User: The target is a chemotaxis protein histidine kinase related kinase from Halorubraceae, possibly a single domain of it.

Target: MSEEHIKAFVAESEEGITELNNALLDLESDPDDAEAMDSIFRIAHTLKGNASAMGFESVSELAHEMEDLLDEVREGDIPVDTELMDLLFDSVDYLDAMVGDIAENGETDIDASAVEDDLREKLETGSVSGGGGGDTPDTSADETR

Starting binder: SEEEAEEEEREFRKLFKELKERIDQAPNLSRYQRQKLKLPIQQLKLALNHGMPAEEIRRGYQEIVRKLEELNRQ

Backbone model:
Amino acid sequence: MSEEHIKAFVAESEEGITELNNALLDLESDPDDAEAMDSIFRIAHTLKGNASAMGFESVSELAHEMEDLLDEVREGDIPVDTELMDLLFDSVDYLDAMVGDIAENGETDIDASAVEDDLREKLETGSVSGGGGGDTPDTSADETR
Amino acid sequence: SEEEAEEEEREFRKLFKELKERIDQAPNLSRYQRQKLKLPIQQLKLALNHGMPAEEIRRGYQEIVRKLEELNRQ
């Protein structure tokens, strides 16, 4: 991988991350801002593809999980709420740190699995902060297996 | 020279990384406040990539530090 290709990837990714930050702040201020939502989705999609093409799989995987969740938000199946915004900002923090590592070292070993798991849980259940994903049957008291 | 420009870029990137870590570790900031402080850091990184004069980048950096210190005192 040439240094020039890595520098181009970093420059483009940092532009995308800056736009993500702006669009996320816009979306938080106006949850109905369709332009902000479309921008966030497009940037995640582009970053996923560019990172994959460069072999930066950890970046591509995080961008992919963001994209999947954002698709459900655009469809109206998941609301724009505080929990979603916190997850998306966390994801941007990870992306920024990963790209910074790549800028400095040509690679990143940052582990984003915690935020990726939270993104998937939000996608699957609509909640992340331990929002009763477990079983709490009102009448079942002491059954064990 | 090219070597001096590359070293200057590395030094600025180190400063930006350290400032982001300070923001993350600041005890008196909400998530939202941390993200509002990080946006201008990203803007400075873009400016560095596009050749903004070092003096102007340093000025922007110091303004962010001032804001962090002000918010963290609360």
């Amino acid at each position: 991988m040439s240094e020039e290709h890595i520098k181009a990837f970093v420059a483009e990714s940092e532009e995308g991350i800056t736009e993500l930050n702006n669009a996320l702040l816009d979306l938080e201020s106006d949850p109905d801002d369709a332009e902000a939502m479309d921008s966030i989705f497009r940037i995640a999609h582009t970053l996923k593809g560019n990172a994959s093409a460069m072999g930066f799989e950890s970046v591509s995987e995080l961008a992919h999980e963001m994209e999947d969740l954002l698709d459900e938000v655009r469809e109206g199946d998941i609301p724009v709420d505080t929990e979603l915004m916190d997850l998306l900002f966390d994801s941007v923090d990870y992306l920024d740190a990963m790209v910074g590592d790549i800028a400095e070292n040509g690679e990143t070993d940052i582990d984003a699995s915690a935020v990726e798991d939270d993104l998937r849980e939000k996608l699957e259940t609509g909640s992340v902060s331990g929002g009763g994903g477990g079983d709490t049957p009102d009448t079942s008291a002491d059954e064990t297996r | 020279s090219e070597e001096e420009a590359e070293e200057e870029e590395r030094e600025f990137r180190k400063l930006f990384k350290e400032l982001k870590e300070r923001i993350d570790q600041a005890p008196n900031l909400s998530r939202y406040q941390r993200q509002k402080l990080k946006l201008p850091i990203q803007q400075l990184k873009l400016a560095l990539n596009h050749g903004m004069p070092a003096e102007e980048i340093r000025r922007g950096y110091q303004e962010i530090v001032r804001k962090l210190e002000e918010l963290n005192r609360q």

Model: All structures and effects here are computed predictions, with no lab measurement behind them.

User: Is R58E likely to hurt the binder's interaction with the target?

Model: No, the predicted interaction stays about the same. Position 58, on the binder's third helix, makes no steady target contact with either charge. The starting design remains the template, the best so far and the base for the next mutation.

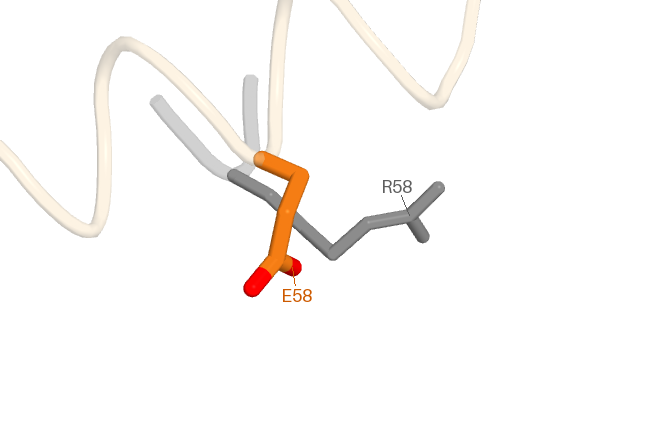
R58E, with no target residue close enough to draw; close-ups show old side chains in gray, new ones in orange and target residues in blue. The close-ups each come from a single predicted structure, whose polar contacts are dashed; the discussion ignores those that don't recur across predictions.

User: Consider L46R. Does it raise, lower or preserve binding?

Model: It lowers predicted binding sharply. L46, on the second helix, rests against the target's E14, E15 and T18, whereas the arginine variant has no reliable placement on the target. Arginine might seem suited to two glutamates, but it may be too long for this spot. L46 stays.

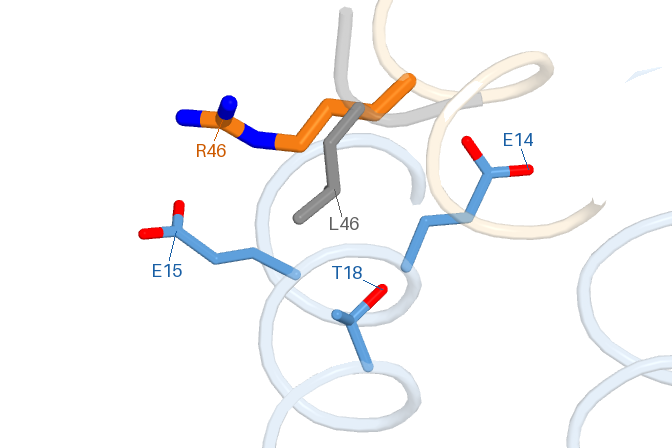
L46R beside the target's E14, E15 and T18.

User: Would Y32R/L46N make a stronger or weaker binder?

Model: Stronger, by prediction, and this design becomes the template. Both positions are on the second helix. Y32 lies against the target's L25 and E28; R32 instead forms a salt bridge with E28 and hydrogen bonds to S29 and the backbone of L25. N46 gives up leucine's contact with the target's E14, still touches E15, and hydrogen bonds to T18 and the E15 backbone. Both add polar bonds on a polar surface, but neither is tested alone, so the credit cannot be divided.

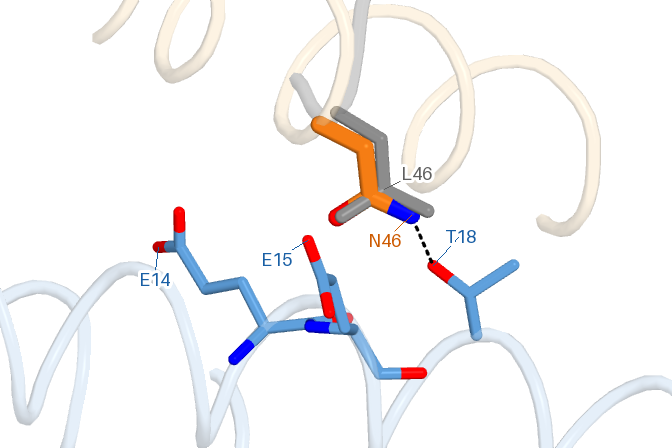
L46N beside the target's E14, E15 and T18.

User: What would you expect from R13K?

Model: Expect much weaker binding. R13, on the first helix, forms a salt bridge with the target's E14 and touches A103. With lysine, no convincing complex emerges. Since the charge is unchanged, arginine's reach or its broad hydrogen-bonding tip probably matters. R13 is kept.

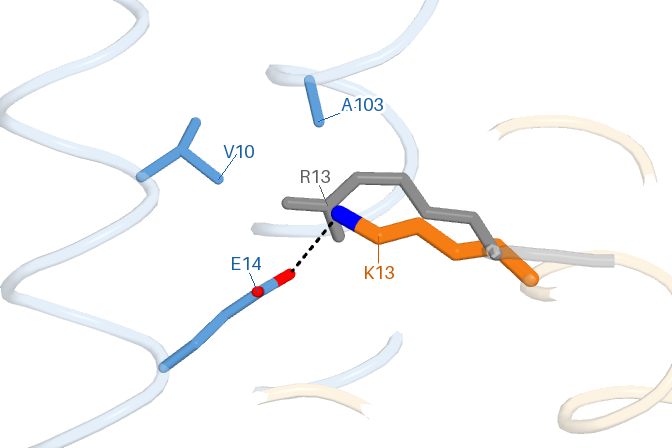
R13K near the target's V10, E14 and A103.

User: Is the Q42E variant a poorer binder than the template?

Model: Yes, it is predicted to be far poorer. Q42, on the second helix, contacts the target's I17 and T18 and hydrogen bonds to D96. Glutamate keeps only the T18 contact and puts a negative charge near D96. The two side chains are nearly the same shape, so repulsion is the likely cause. The template stands.

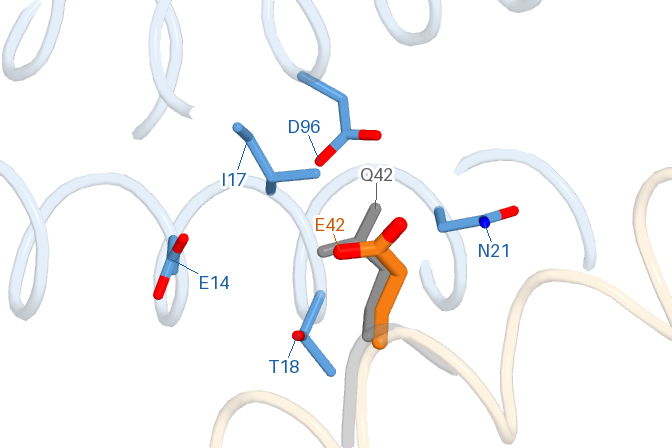
Q42E among the target's E14, I17, T18, N21 and D96.

User: Is R31E likely to hurt the interaction?

Model: Yes, severely, according to the prediction. R31, early in the second helix, forms salt bridges with the target's D86 and D90. The glutamate variant finds no dependable binding position, plausibly because the same aspartates now repel it. R31 stays.

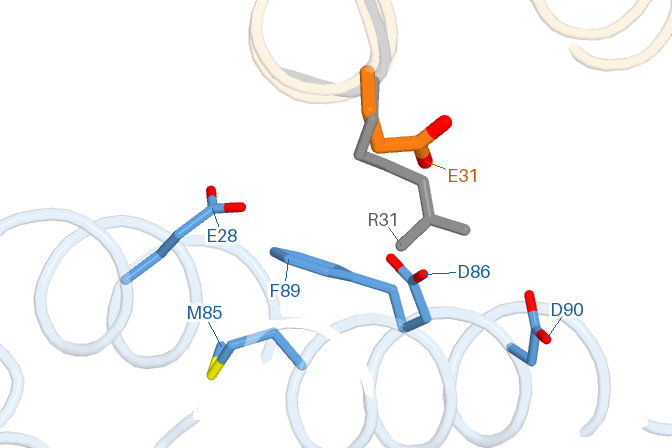
R31E laid onto the earlier design's pose, near the target's E28, M85, D86, F89 and D90.

User: Consider N46K. Does binding rise, fall or hold?

Model: Predicted binding falls steeply, so N46 stays. Lysine still touches the target's E15 but loses asparagine's hydrogen bonds to T18 and the E15 backbone. The binder's Q42 and N49 also lose contact with the target's I17 and A11, respectively. Together with L46R, this suggests that long, positive side chains fit poorly here despite the acidic neighbors.

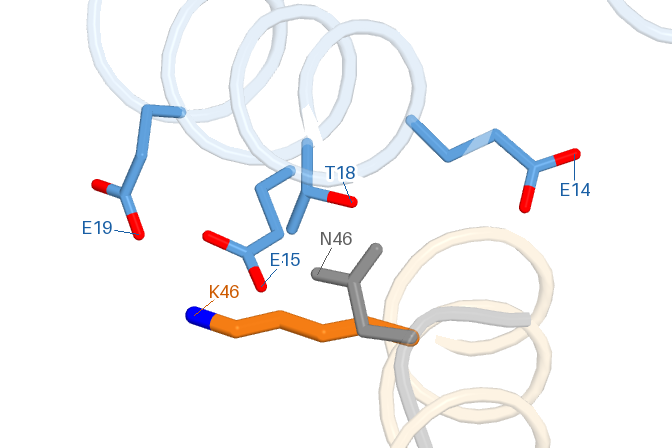
N46K beside the target's E14, E15, T18 and E19.

User: With K38Y, would you call the binder stronger or weaker?

Model: Much weaker, as modelled. K38, on the second helix, forms a salt bridge with the target's D93. Tyrosine cannot supply that charge, and the binder settles in a different pose, with Y38 against the target's A114. The salt bridge may help hold the original arrangement. The mutation is dropped.

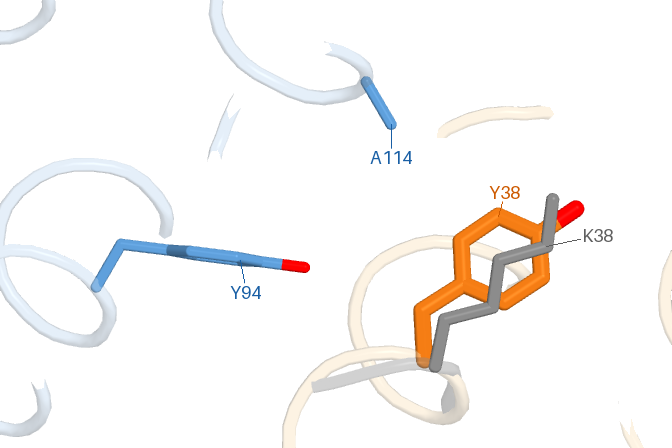
K38Y with the old binder laid onto the new pose, near the target's Y94 and A114.

User: What would you expect if L39I were applied?

Model: Expect weaker binding. L39, on the second helix, touches the target's N22. Isoleucine touches N21 and L25 instead, while the binder's K36 loses its contact with L25. Branching closer to the backbone may shift how the helices meet, though the contacts alone do not explain the decline. Leucine stays.

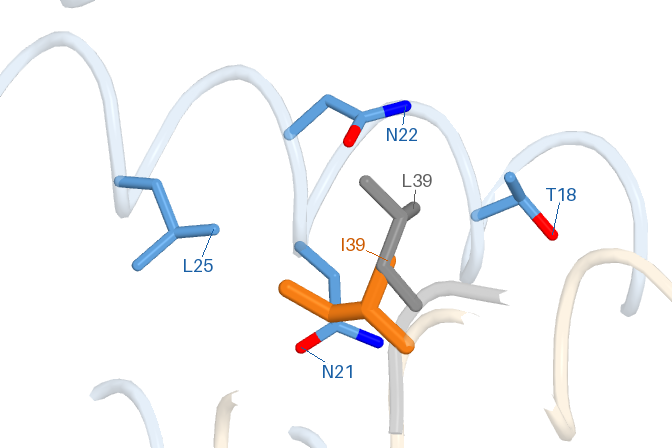
L39I among the target's T18, N21, N22 and L25.

User: Is Q35K/K38L a poorer binder than the template?

Model: Yes, far poorer in the prediction. Q35, on the second helix, lies against the target's F89. K35 keeps that contact and adds a hydrogen bond to N21 and a salt bridge with D93. L38, however, loses lysine's bridge to D93 and makes no steady contact, and the binder's K36 leaves the target's L25. Moving the charge apparently does not compensate, which fits K38Y, but either mutation could be responsible. Neither is kept.

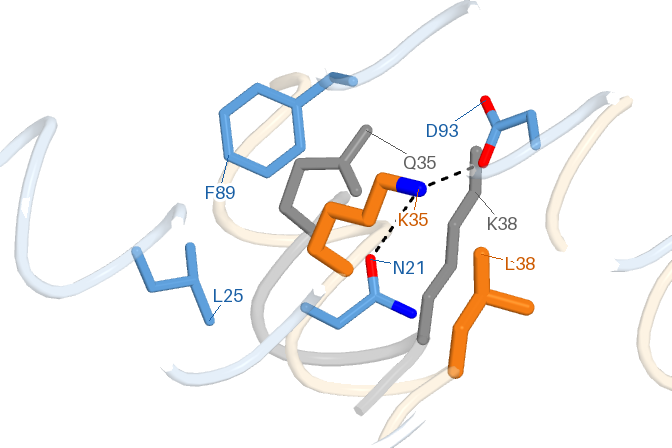
Q35K/K38L near the target's N21, L25, F89 and D93.

User: Is K45G likely to hurt the interaction?

Model: No, it is predicted to help, and it joins the template. K45, on the second helix, lies against the target's E14 and forms a salt bridge with D96; glycine only grazes E14. The binder's Q42 also loses its contacts with the target's I17 and D96. Meanwhile, the binder's R31 stops packing against the target's D86 but gains contact with D90, a salt bridge with D93 and a hydrogen bond to the F89 backbone. Removing a long side chain may let the helix settle better, outweighing the lost bonds.

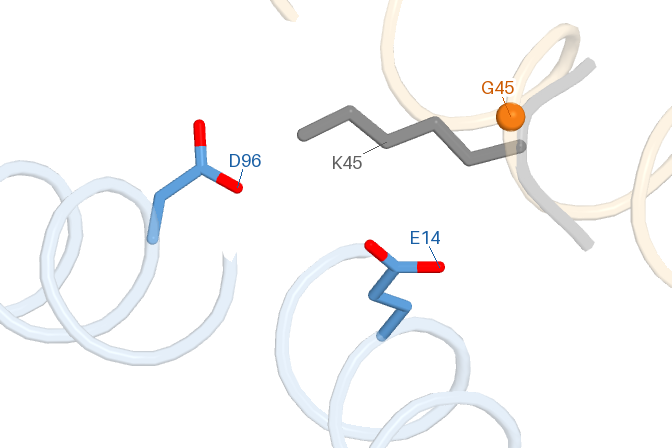
K45G near the target's E14 and D96.

User: Consider Q35W. Does it raise, lower or preserve binding?

Model: It greatly lowers predicted binding. In the current template, Q35 rests on the target's F89, hydrogen bonds to D93 and has a backbone hydrogen bond with N21. Tryptophan touches all three, plus V92, but makes neither bond. The binder's R31 also loses its hold on F89 and D93, and a new salt bridge from the binder's K17 to the target's E104 does not make up for it. The large ring probably disturbs this polar network, so Q35 stays.

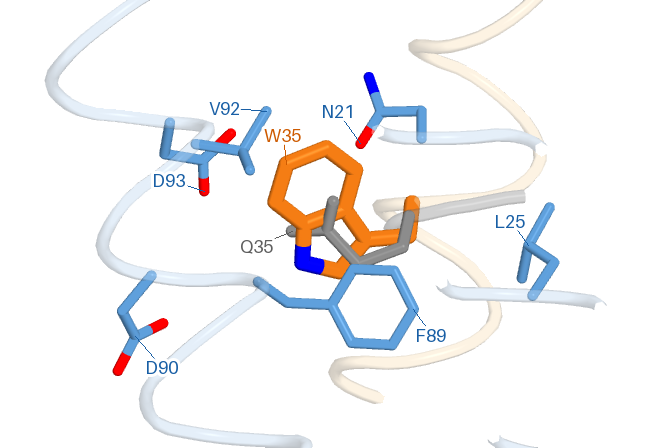
Q35W among the target's N21, L25, F89, D90, V92 and D93.

User: If Q35P were made, would the result be stronger or weaker?

Model: Far weaker, by prediction. Glutamine's contacts with the target's N21, F89 and D93 give way to a complex with no well-defined arrangement. Proline cannot donate hydrogen bonds and may distort the binder's second helix. The template is unchanged.

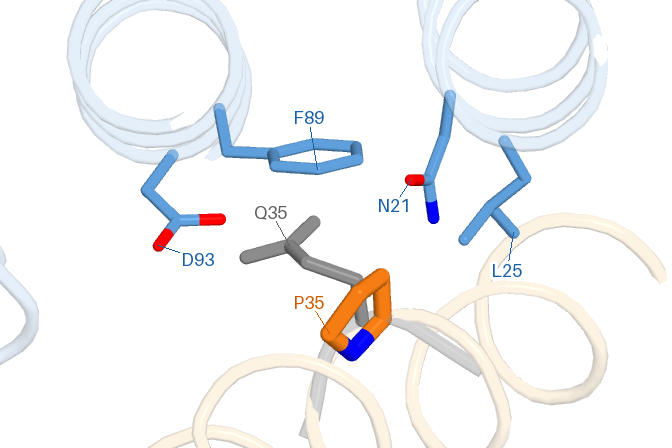
Q35P laid onto the earlier design's pose, near the target's N21, L25, F89 and D93.

User: What would you expect from Q42M?

Model: Expect stronger binding; this design becomes the template. Q42 by now contacts the target's T18 and N21 and hydrogen bonds to N21. Methionine gives up that bond, keeps both contacts and also reaches D96. A flexible, uncharged side chain probably fills this space well without the repulsion suggested by Q42E.

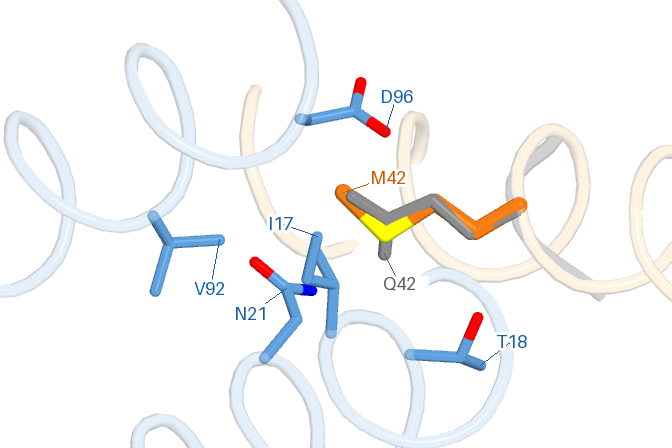
Q42M among the target's I17, T18, N21, V92 and D96.

User: Is the R73A variant a poorer binder than the template?

Model: No, it is predicted to be about equivalent. Position 73 lies in a loop at the binder's end, where neither arginine nor alanine steadily touches the target. The template keeps R73.

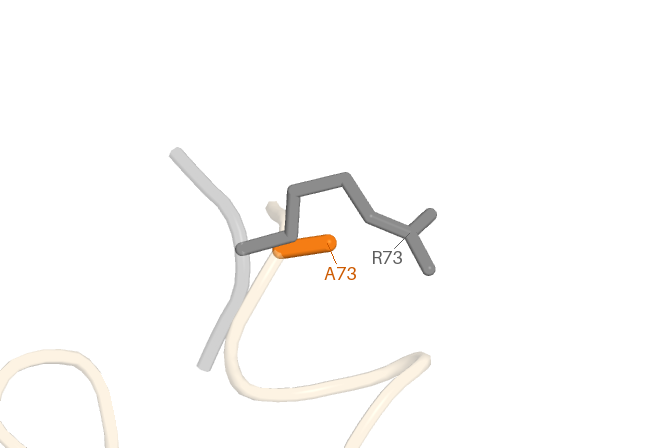
R73A, with no target residue close enough to draw.

User: Is E3A likely to hurt the interaction?

Model: No, the modelled interaction is essentially unchanged. The binder's E3, early in the first helix, has no lasting target contact, and neither does alanine. Removing this negative charge offers no clear gain, so E3 stays.

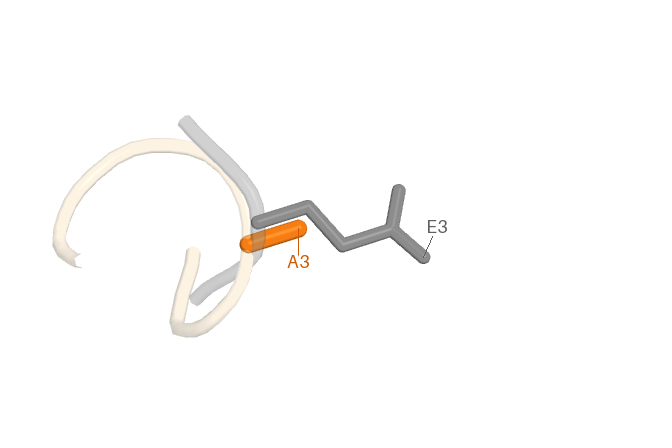
E3A, with no target residue near enough to show.

User: Consider K14R. Does it raise, lower or preserve binding?

Model: It preserves predicted binding and is not carried forward. Although it sits next to R13 on the binder's first helix, position 14 makes no steady target contact as lysine or arginine. The same pair of residues can thus be interchangeable at one position and very different at the next.

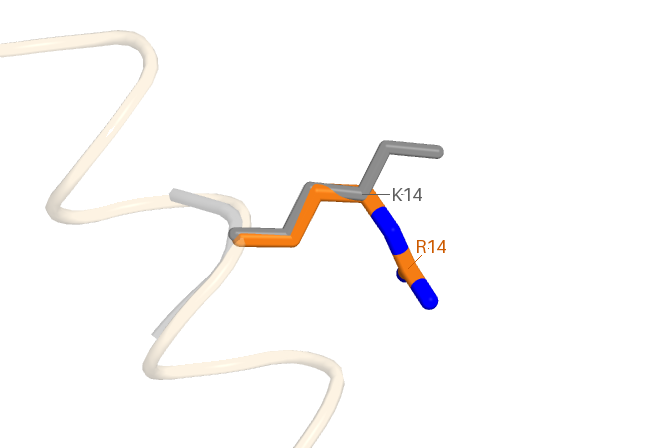
K14R, with no target residue within drawing range.

User: Which design is best overall?

Model: The one carrying Y32R/Q42M/K45G/L46N. Its interface is confidently modelled, and it is predicted to bind far better than the start.

Final binder: SEEEAEEEEREFRKLFKELKERIDQAPNLSRRQRQKLKLPIMQLGNALNHGMPAEEIRRGYQEIVRKLEELNRQ

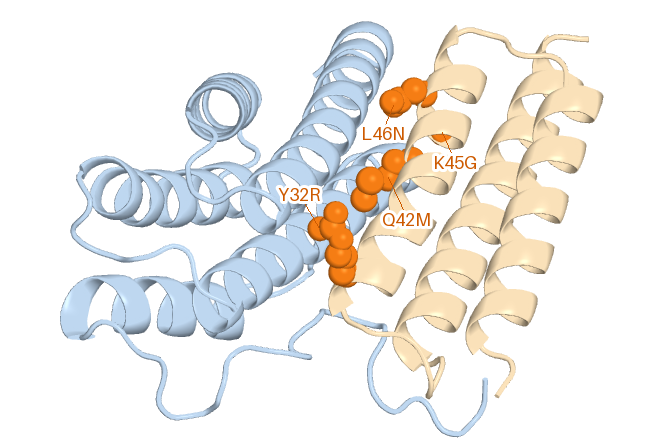
The final complex, with the target in pale blue, the binder in pale orange and side chains that differ from the start as orange spheres.

User: What does this target want from a binder?

Model: The predictions favor positive charges placed precisely on its acidic surface, mainly from the binder's second helix. R31 meets the target's D90 and D93, R32 meets E28, and K38 meets D93. From the first helix, R13 pairs with the target's E14, a role lysine does not fill, and K20 pairs with D96, though that position is untested.

Elsewhere along the binder's second helix, they favor uncharged side chains that fit: glutamine at 35 against the target's F89 and D93, leucine at 39 against T18 and N22, and methionine at 42 against T18, N21 and D96. Glycine does better than lysine at 45. Asparagine at 46 hydrogen bonds to the target's T18, though its benefit is seen only together with R32.

They disfavor glutamate at binder positions 31 and 42, long positive side chains at 46, tryptophan or proline at 35, isoleucine at 39, and loss of the lysine at 38. The mutations at 3, 14, 58 and 73, which lack steady target contact, make little predicted difference.